Edits to an antibody Fv against a clostridial HPr family protein

A helical leucine, flanked by a second leucine and close to a loop serine, marked the site on this target, an HPr family phosphocarrier protein from Clostridia. No binding was measured: all structures and outcomes were computed by a model.

Target sequence: MVKREVIFRCPEDMQMKAVAMLIQKASSFRSNIWLQSGERRANGKSLLGVMSLGIQDQAELEVTAEGPDEDDALETVVAYLESSELS

Starting Fv: VH: QVQLVQSGAEVKKPGASVKVSCRASGYIFDDDVISWVRQAPGQGLEWMGWINPSNGYADYSQKLQGRVTMTTDTSTNTVYMELRTLQSDDTAVYYCARLSDSFDGGGFYLKSMVWGQGTTVTVSS VL: DVVMTQSPLSLPVTLGQPASISCRSSQSFGPGYGTKAPNWFQQGPGQSPRRLIYKISSRDSGVPDRFSGSGSGTDFTLKISRVEAEDVGVYYCMQMAGGILTFGGGTKVEIK

Backbone model:
Amino acid sequence: MVKREVIFRCPEDMQMKAVAMLIQKASSFRSNIWLQSGERRANGKSLLGVMSLGIQDQAELEVTAEGPDEDDALETVVAYLESSELS
Amino acid sequence: QVQLVQSGAEVKKPGASVKVSCRASGYIFDDDVISWVRQAPGQGLEWMGWINPSNGYADYSQKLQGRVTMTTDTSTNTVYMELRTLQSDDTAVYYCARLSDSFDGGGFYLKSMVWGQGTTVTVSS
Amino acid sequence: DVVMTQSPLSLPVTLGQPASISCRSSQSFGPGYGTKAPNWFQQGPGQSPRRLIYKISSRDSGVPDRFSGSGSGTDFTLKISRVEAEDVGVYYCMQMAGGILTFGGGTKVEIK
Repeated sequence: MVKREVIFRCPEDMQMKAVAMLIQKASSFRSNIWLQSGERRANGKSLLGVMSLGIQDQAELEVTAEGPDEDDALETVVAYLESSELS
Repeated sequence: QVQLVQSGAEVKKPGASVKVSCRASGYIFDDDVISWVRQAPGQGLEWMGWINPSNGYADYSQKLQGRVTMTTDTSTNTVYMELRTLQSDDTAVYYCARLSDSFDGGGFYLKSMVWGQGTTVTVSS
Repeated sequence: DVVMTQSPLSLPVTLGQPASISCRSSQSFGPGYGTKAPNWFQQGPGQSPRRLIYKISSRDSGVPDRFSGSGSGTDFTLKISRVEAEDVGVYYCMQMAGGILTFGGGTKVEIK
């Protein structure tokens, strides 16, 4: 199990696109992936789950990955969340 | 493999509340969301709301907003739906359903859906 | 606000004959979060609903191949190639958007 804290970077009008792409990337891995925002935790592969976090630009998140590809999963998800390539 | 077991039938008077439980067996709640759907006698299916058991976030249908509360108890792997200020037209079978959503390049879709057995709630004076 | 409209409301069929149920969405399915292609459910008397079809045409686990789904845009169809006695019940189309489940009004399938 691996974890990392990140700052979510997203253009203001693009949060739902960013969430959709996050789920798409997370869903390509075999590991379980969780996102935590404050006291709220959600399954990082679930659109409804991630919507339940209400994350905005500059949100502080903790990403957790656990499974056979956990290192690659964590690196990919973190790189995406910190990227400005959403435009 | 996943089963949802709901609490038993209830008979209530107008103005009372009902709290229906939905317990998961065979898997952990914190991977999926639970939706609640009701069906009045001889009627179709009506969505009531959903809860994420892993964090307690719930969203309710606009029709029921203010009268419904959904909660979770992670130690017992159980979610609850409470409907307050019951009226005769709240008589229905109440279902919980576990939803898994996913993405496949063509879009988001409902990967799986597992229904509870239903709980009959009768509201009569 | 999506509305799912089914037709017919009642469908008496002869055993062994085909059946076809129509579902129309008030919005076209397109890309976006929470927008889903239709699901189809069967509900027998006194039973919980059972999913037959998801993603327009994919059969759920354990669903016989006499059930098929098709459609695009706003118009979708569930077909039963040869109706069997166990196929009686009410059929619903459904879409999920943003966690909201929107069901059609139902089609009651009966054996003549």

Binder residues carry H: or L: for the heavy or light chain, and target residues have no prefix. Numbering is sequential along each chain.

In the starting complex, the leucine, L48, lay against H:V33, H:W50 and L:M96. From CDR-H3, H:D101 hydrogen-bonded to S46 and the backbone of L47 and L48, while H:F103 and H:F108 met the helix bearing A20, I23 and Q24. CDR-H2 covered S52 and the strand residues R40 and R41. Each candidate was made from the best design so far, called the template, and compared with it.

(1) The edits H:Y57R and H:F108L together lowered predicted affinity. In CDR-H2, arginine rested on S52 as tyrosine had. In CDR-H3, leucine kept L47 but lost the phenyl ring's contacts with A20 and I23, and H:W50 came away from L48. Reduced hydrophobic coverage was a plausible cause, although the two edits were not separated. The template was unchanged.

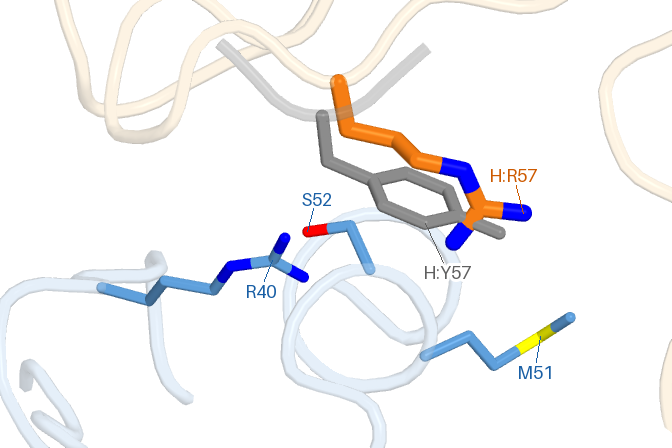
H:Y57R near R40, M51 and S52, with the old side chain gray, the new one orange and target residues blue. Dashes in these pictures mark polar contacts in a single prediction; some don't hold up in repeat predictions, and the text doesn't count them.

(2) Taken on its own, H:G107L appeared to favor binding in the model. Neither glycine nor leucine at this CDR-H3 position made steady contact with the target. The neighboring H:F108 gained contact with Q24, while H:D30 lost its salt bridge to R41. Replacing a flexible glycine may have steadied the loop. This candidate became the template.

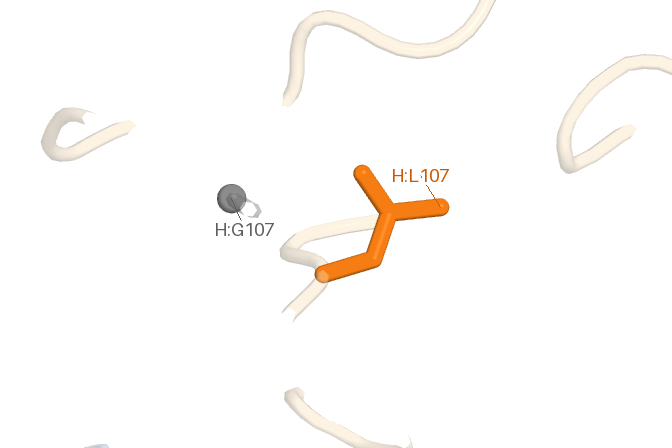
H:G107L, with no target residue near enough to be drawn.

(3) With L:Y33F and L:G99W on the binder, predicted binding fell sharply. In CDR-L1, tyrosine had lain against M16 and A20, whereas phenylalanine only grazed M16. In CDR-L3, tryptophan reached L47, L48 and M51, where glycine had merely brushed L48. The added hydrophobic contact looked suitable, but the bulky ring may have shifted the fit, since H:F108 also lost Q24. Neither edit was kept.

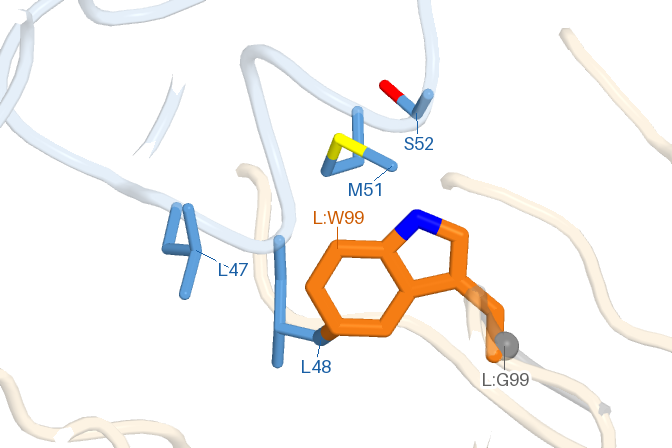
L:G99W near L47, L48, M51 and S52, with the old binder laid onto the new pose.

(4) Following H:D101A, the binder was predicted to bind much more weakly. Aspartate had fitted against S46, L47 and L48, hydrogen-bonding to the serine and both leucine backbones. Alanine retained only contact with L48, and H:F108 again lost Q24. A carboxylate suits the exposed backbone NH groups at the start of a helix, and losing that pairing probably explained the drop. The aspartate was retained.

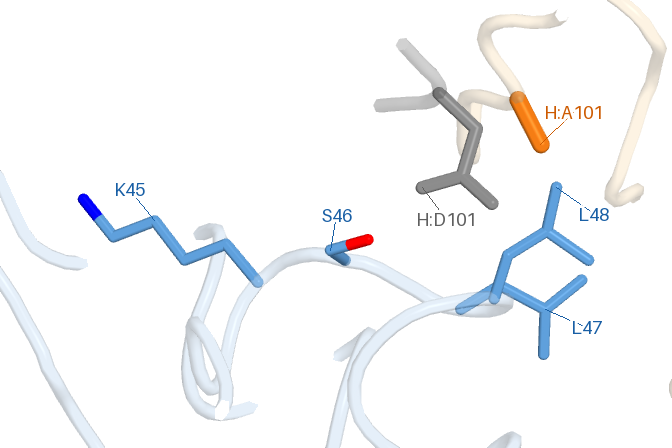
H:D101A beside K45, S46, L47 and L48.

(5) For this binder, H:N52L with H:N55A was predicted to hinder binding severely. Both CDR-H2 asparagines had hydrogen-bonded to S52, and H:N55 had also lain against R40. Leucine and alanine side chains cannot form such bonds, which suggested that S52 needed a polar partner. The model could not place this candidate reliably, so its contacts were unknown. It was discarded.

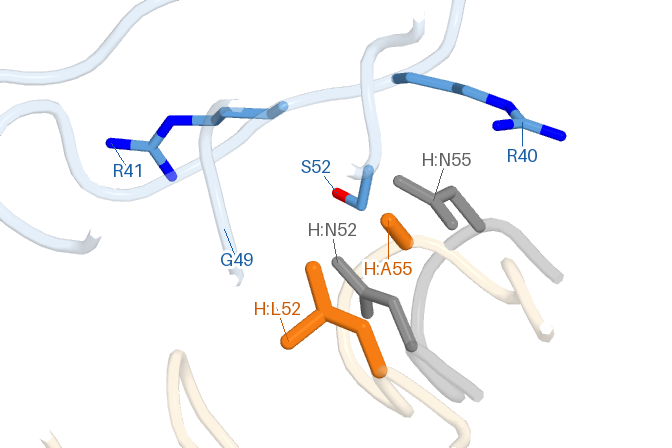
H:N52L and H:N55A with R40, R41, G49 and S52.

(6) The model estimated that H:F103Y with L:A37P boosted binding. Tyrosine kept the phenylalanine's contact with Q24 but not S27, and the CDR-L1 proline, like the alanine before it, had no steady partner. The backbone of L:P31 gained a hydrogen bond to Q24, while H:D101 packed less against S46 and L:Y33 left M16. A hydroxyl may suit this polar surface, and proline may have stiffened CDR-L1, but neither effect was isolated. Both edits entered the template.

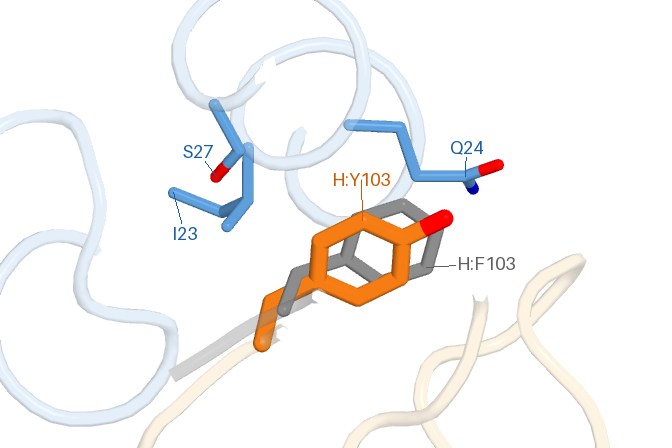
H:F103Y near I23, Q24 and S27.

(7) The single edit H:Y57G lowered predicted affinity. Tyrosine had covered R40, S52 and G54, whereas glycine only skimmed the first two. H:W50 gained contact with L48, and H:N55 gained hydrogen bonds to R40 and the R41 backbone, but these apparently did not make up for the missing ring. The template stood.

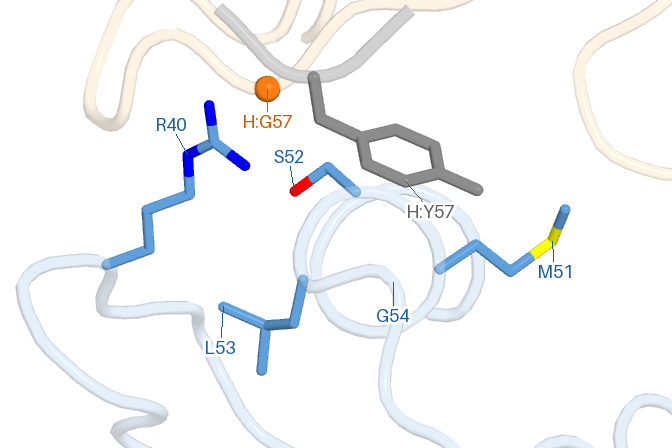
H:Y57G near R40, M51, S52, L53 and G54.

(8) Taken together, H:Y57G and H:S102V appeared to favor binding in the model. Glycine gave up the same contacts as before, and neither serine nor valine at H:102 steadily touched the target. H:L99 gained contact with L48, and H:N55 bonded to the R41 backbone. Because H:Y57G alone had been unfavorable on the same template, valine made the difference in this combination, perhaps by shaping CDR-H3 next to H:D101. Both edits were carried forward.

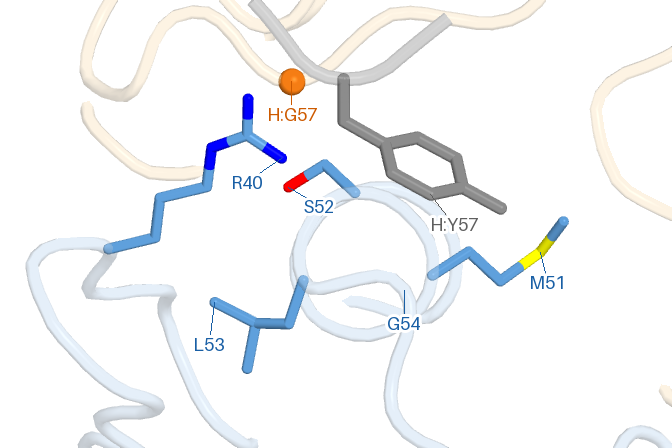
H:Y57G with R40 and the stretch from M51 to G54.

(9) With L:G32D and L:K36L on the binder, predicted binding rose. Before and after, L:32 only skirted K17, A20 and Q24, and L:36 only skirted L47, so contacts did not explain the gain. The pair made CDR-L1 more negative, which might suit the nearby K17. This candidate became the template.

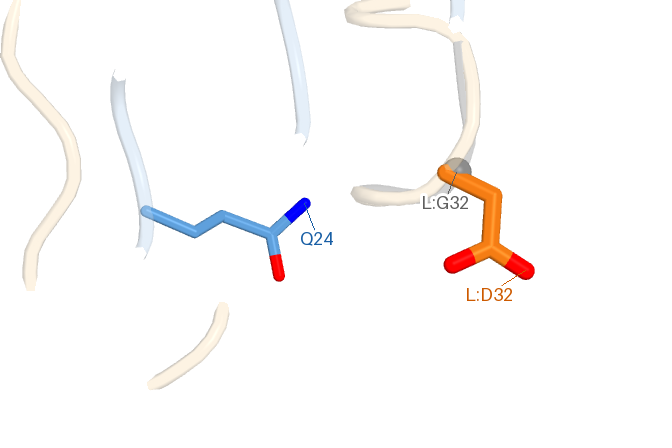
L:G32D beside Q24.

(10) Following H:G57Y and H:F108I, the binder was predicted to bind more weakly. The restored tyrosine lay against R40 and S52, but isoleucine held only L47, where phenylalanine had also spanned A20, I23 and Q24. Hydrogen bonds from H:N55 to R40 and from L:P31 to Q24 disappeared, as did the contact of L:Y33 with K17. As in candidate 1, an aliphatic residue at H:108 seemed too small to bridge the two helices, though again it was not tested alone. Neither edit was kept.

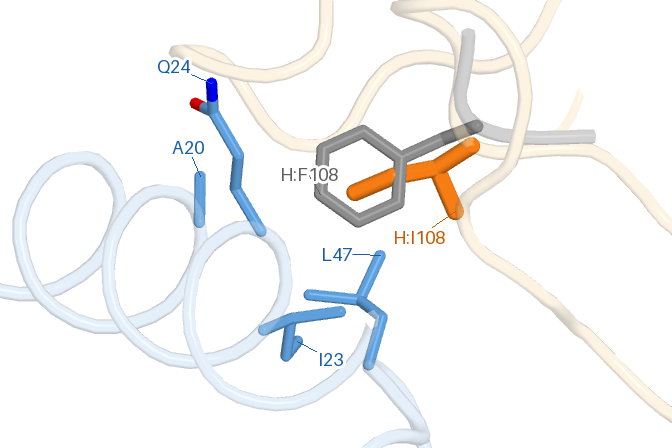
H:F108I near A20, I23, Q24 and L47.

(11) For this binder, H:Y103R with L:Y33H was predicted to hinder binding markedly. Arginine met Q24 and S27, as tyrosine had in this template. Histidine lost the contact with K17 and only grazed M16, and H:L99 left L48. Looser packing or the added positive charge could have been responsible. The template was unchanged.

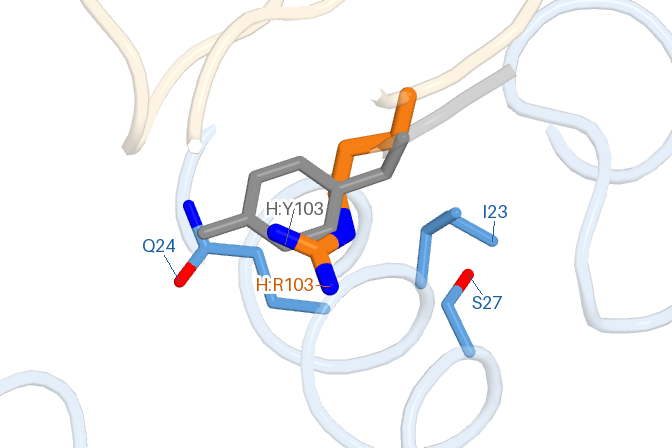
H:Y103R near I23, Q24 and S27.

(12) The model estimated that L:L36I left binding essentially unchanged. Leucine had only brushed L47, and isoleucine made no steady contact. Exchanging similar side chains at the rim of the interface apparently mattered little, and leucine stayed.

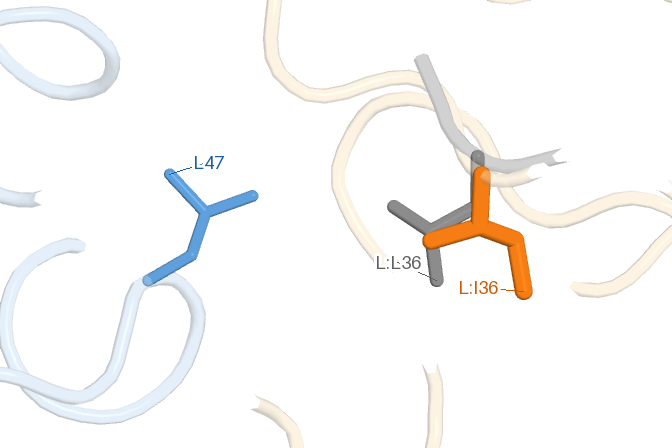
L:L36I beside L47.

(13) The edits H:D31L and H:D101L greatly lowered predicted affinity. In CDR-H1, H:D31 had rested on N43, while H:D101 had bonded to S46 and the adjoining backbone. No reliable complex emerged, so the new contacts could not be read. Removing the H:101 carboxylate was a likely cause, given candidate 4, but the share of H:D31L was unknown. Both aspartates were retained.

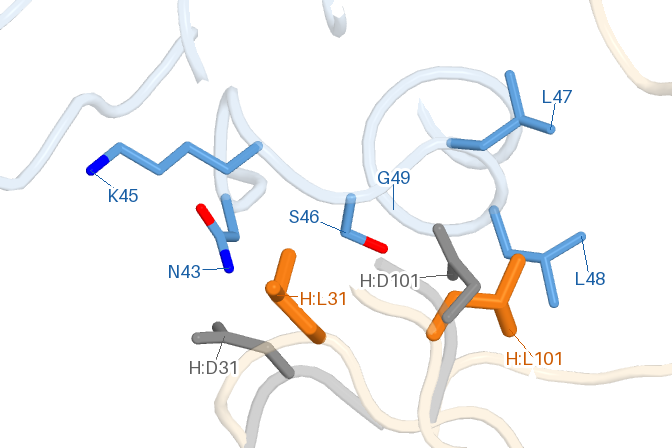
H:D31L and H:D101L near N43 and K45 to G49, with the variant laid onto the earlier design's pose.

(14) Taken together, H:G57R and H:D101E appeared to disfavor binding strongly in the model. Glutamate preserved all of the aspartate's contacts. Arginine reached R40 and S52, which glycine had only skimmed, but brought its positive charge close to that of R40, and H:N55 lost its bond to the R41 backbone. Repulsion, strain from the longer acid, or both could have explained the result. The template stood.

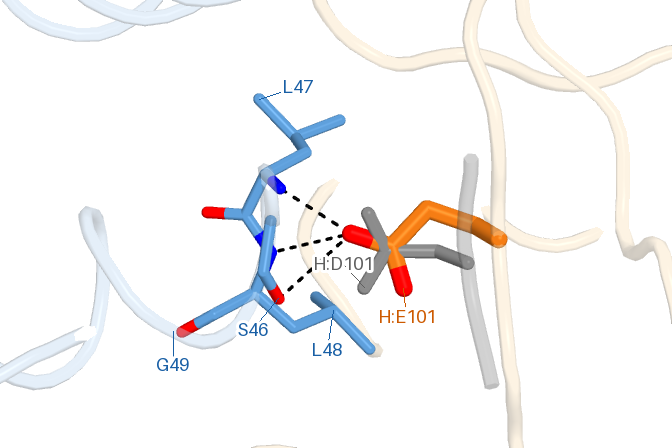
H:D101E beside S46, L47, L48 and G49.

(15) With H:S54L and L:Y33P on the binder, predicted binding stayed about level. In CDR-H2, serine had only grazed R41, and leucine had no steady contact. Proline gave up the tyrosine's contact with K17 and just brushed M16 and A20. L:D32, however, moved against K17 and formed a salt bridge, which may have offset that loss. The edits were not adopted.

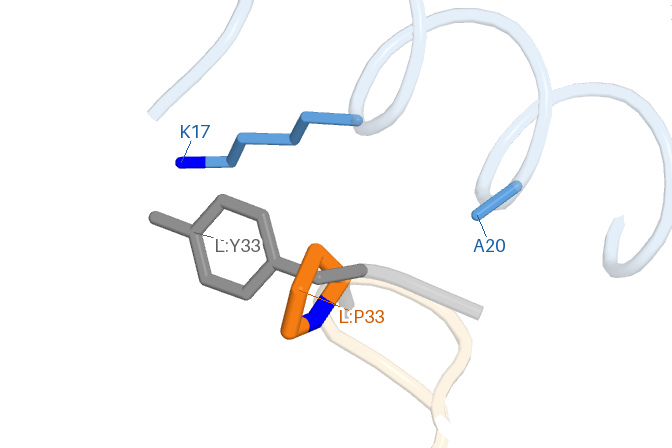
L:Y33P near K17 and A20.

(16) Following H:D101T and L:Y33M, the binder was predicted to bind far more weakly. Threonine, like alanine, touched only L48 and made none of the aspartate's hydrogen bonds. Methionine lost K17 and only grazed M16. A short, neutral hydroxyl seemed unable to replace the carboxylate, although the light-chain edit may also have contributed. This candidate was discarded.

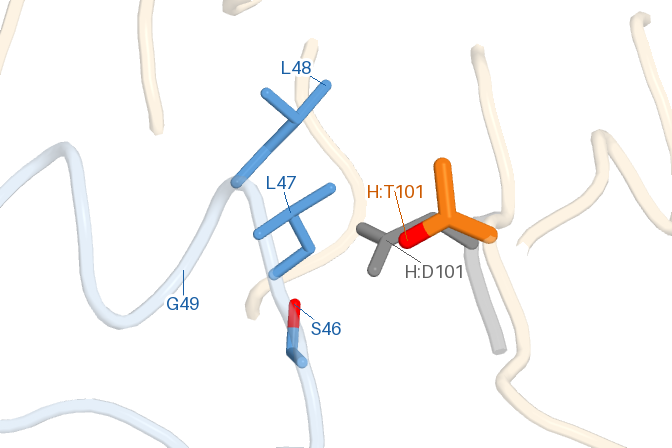
H:D101T beside S46, L47, L48 and G49.

Candidate 9 was the best design overall, with a confidently modelled interface and much better predicted binding than the start. It carried H:Y57G, H:S102V, H:F103Y, H:G107L, L:G32D, L:K36L and L:A37P.

Final Fv: VH: QVQLVQSGAEVKKPGASVKVSCRASGYIFDDDVISWVRQAPGQGLEWMGWINPSNGGADYSQKLQGRVTMTTDTSTNTVYMELRTLQSDDTAVYYCARLSDVYDGGLFYLKSMVWGQGTTVTVSS VL: DVVMTQSPLSLPVTLGQPASISCRSSQSFGPDYGTLPPNWFQQGPGQSPRRLIYKISSRDSGVPDRFSGSGSGTDFTLKISRVEAEDVGVYYCMQMAGGILTFGGGTKVEIK

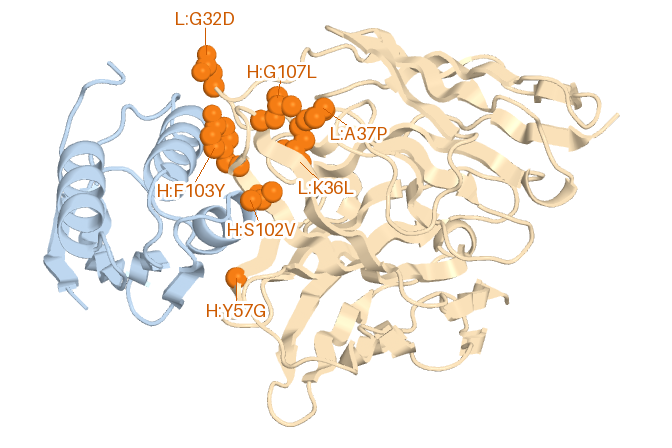
The final complex, with the target pale blue, the binder pale orange and side chains differing from the start as orange spheres.

For this target, the predictions favored an aspartate at H:101, bonded to S46 and the backbone of L47 and L48, with nonpolar residues (H:V33, H:L99 and L:M96) around the L48 side chain. They also favored phenylalanine at H:108 spanning A20, I23, Q24 and L47, an aromatic residue at H:103 against Q24, and asparagines at H:52 and H:55 bonded to S52, although this support came from paired edits. Several gains in predicted binding involved loop residues with little or no target contact, most clearly H:L107 and H:V102.

The predictions argued against replacing H:D101 or shrinking H:F108. Less certainly, they disfavored nonpolar replacements for the two asparagines, arginine at H:57 or H:103, and tryptophan at L:99. At L:33, tyrosine against K17 remained the preferred choice, and its replacement was tolerated only in the candidate where L:D32 took over that lysine.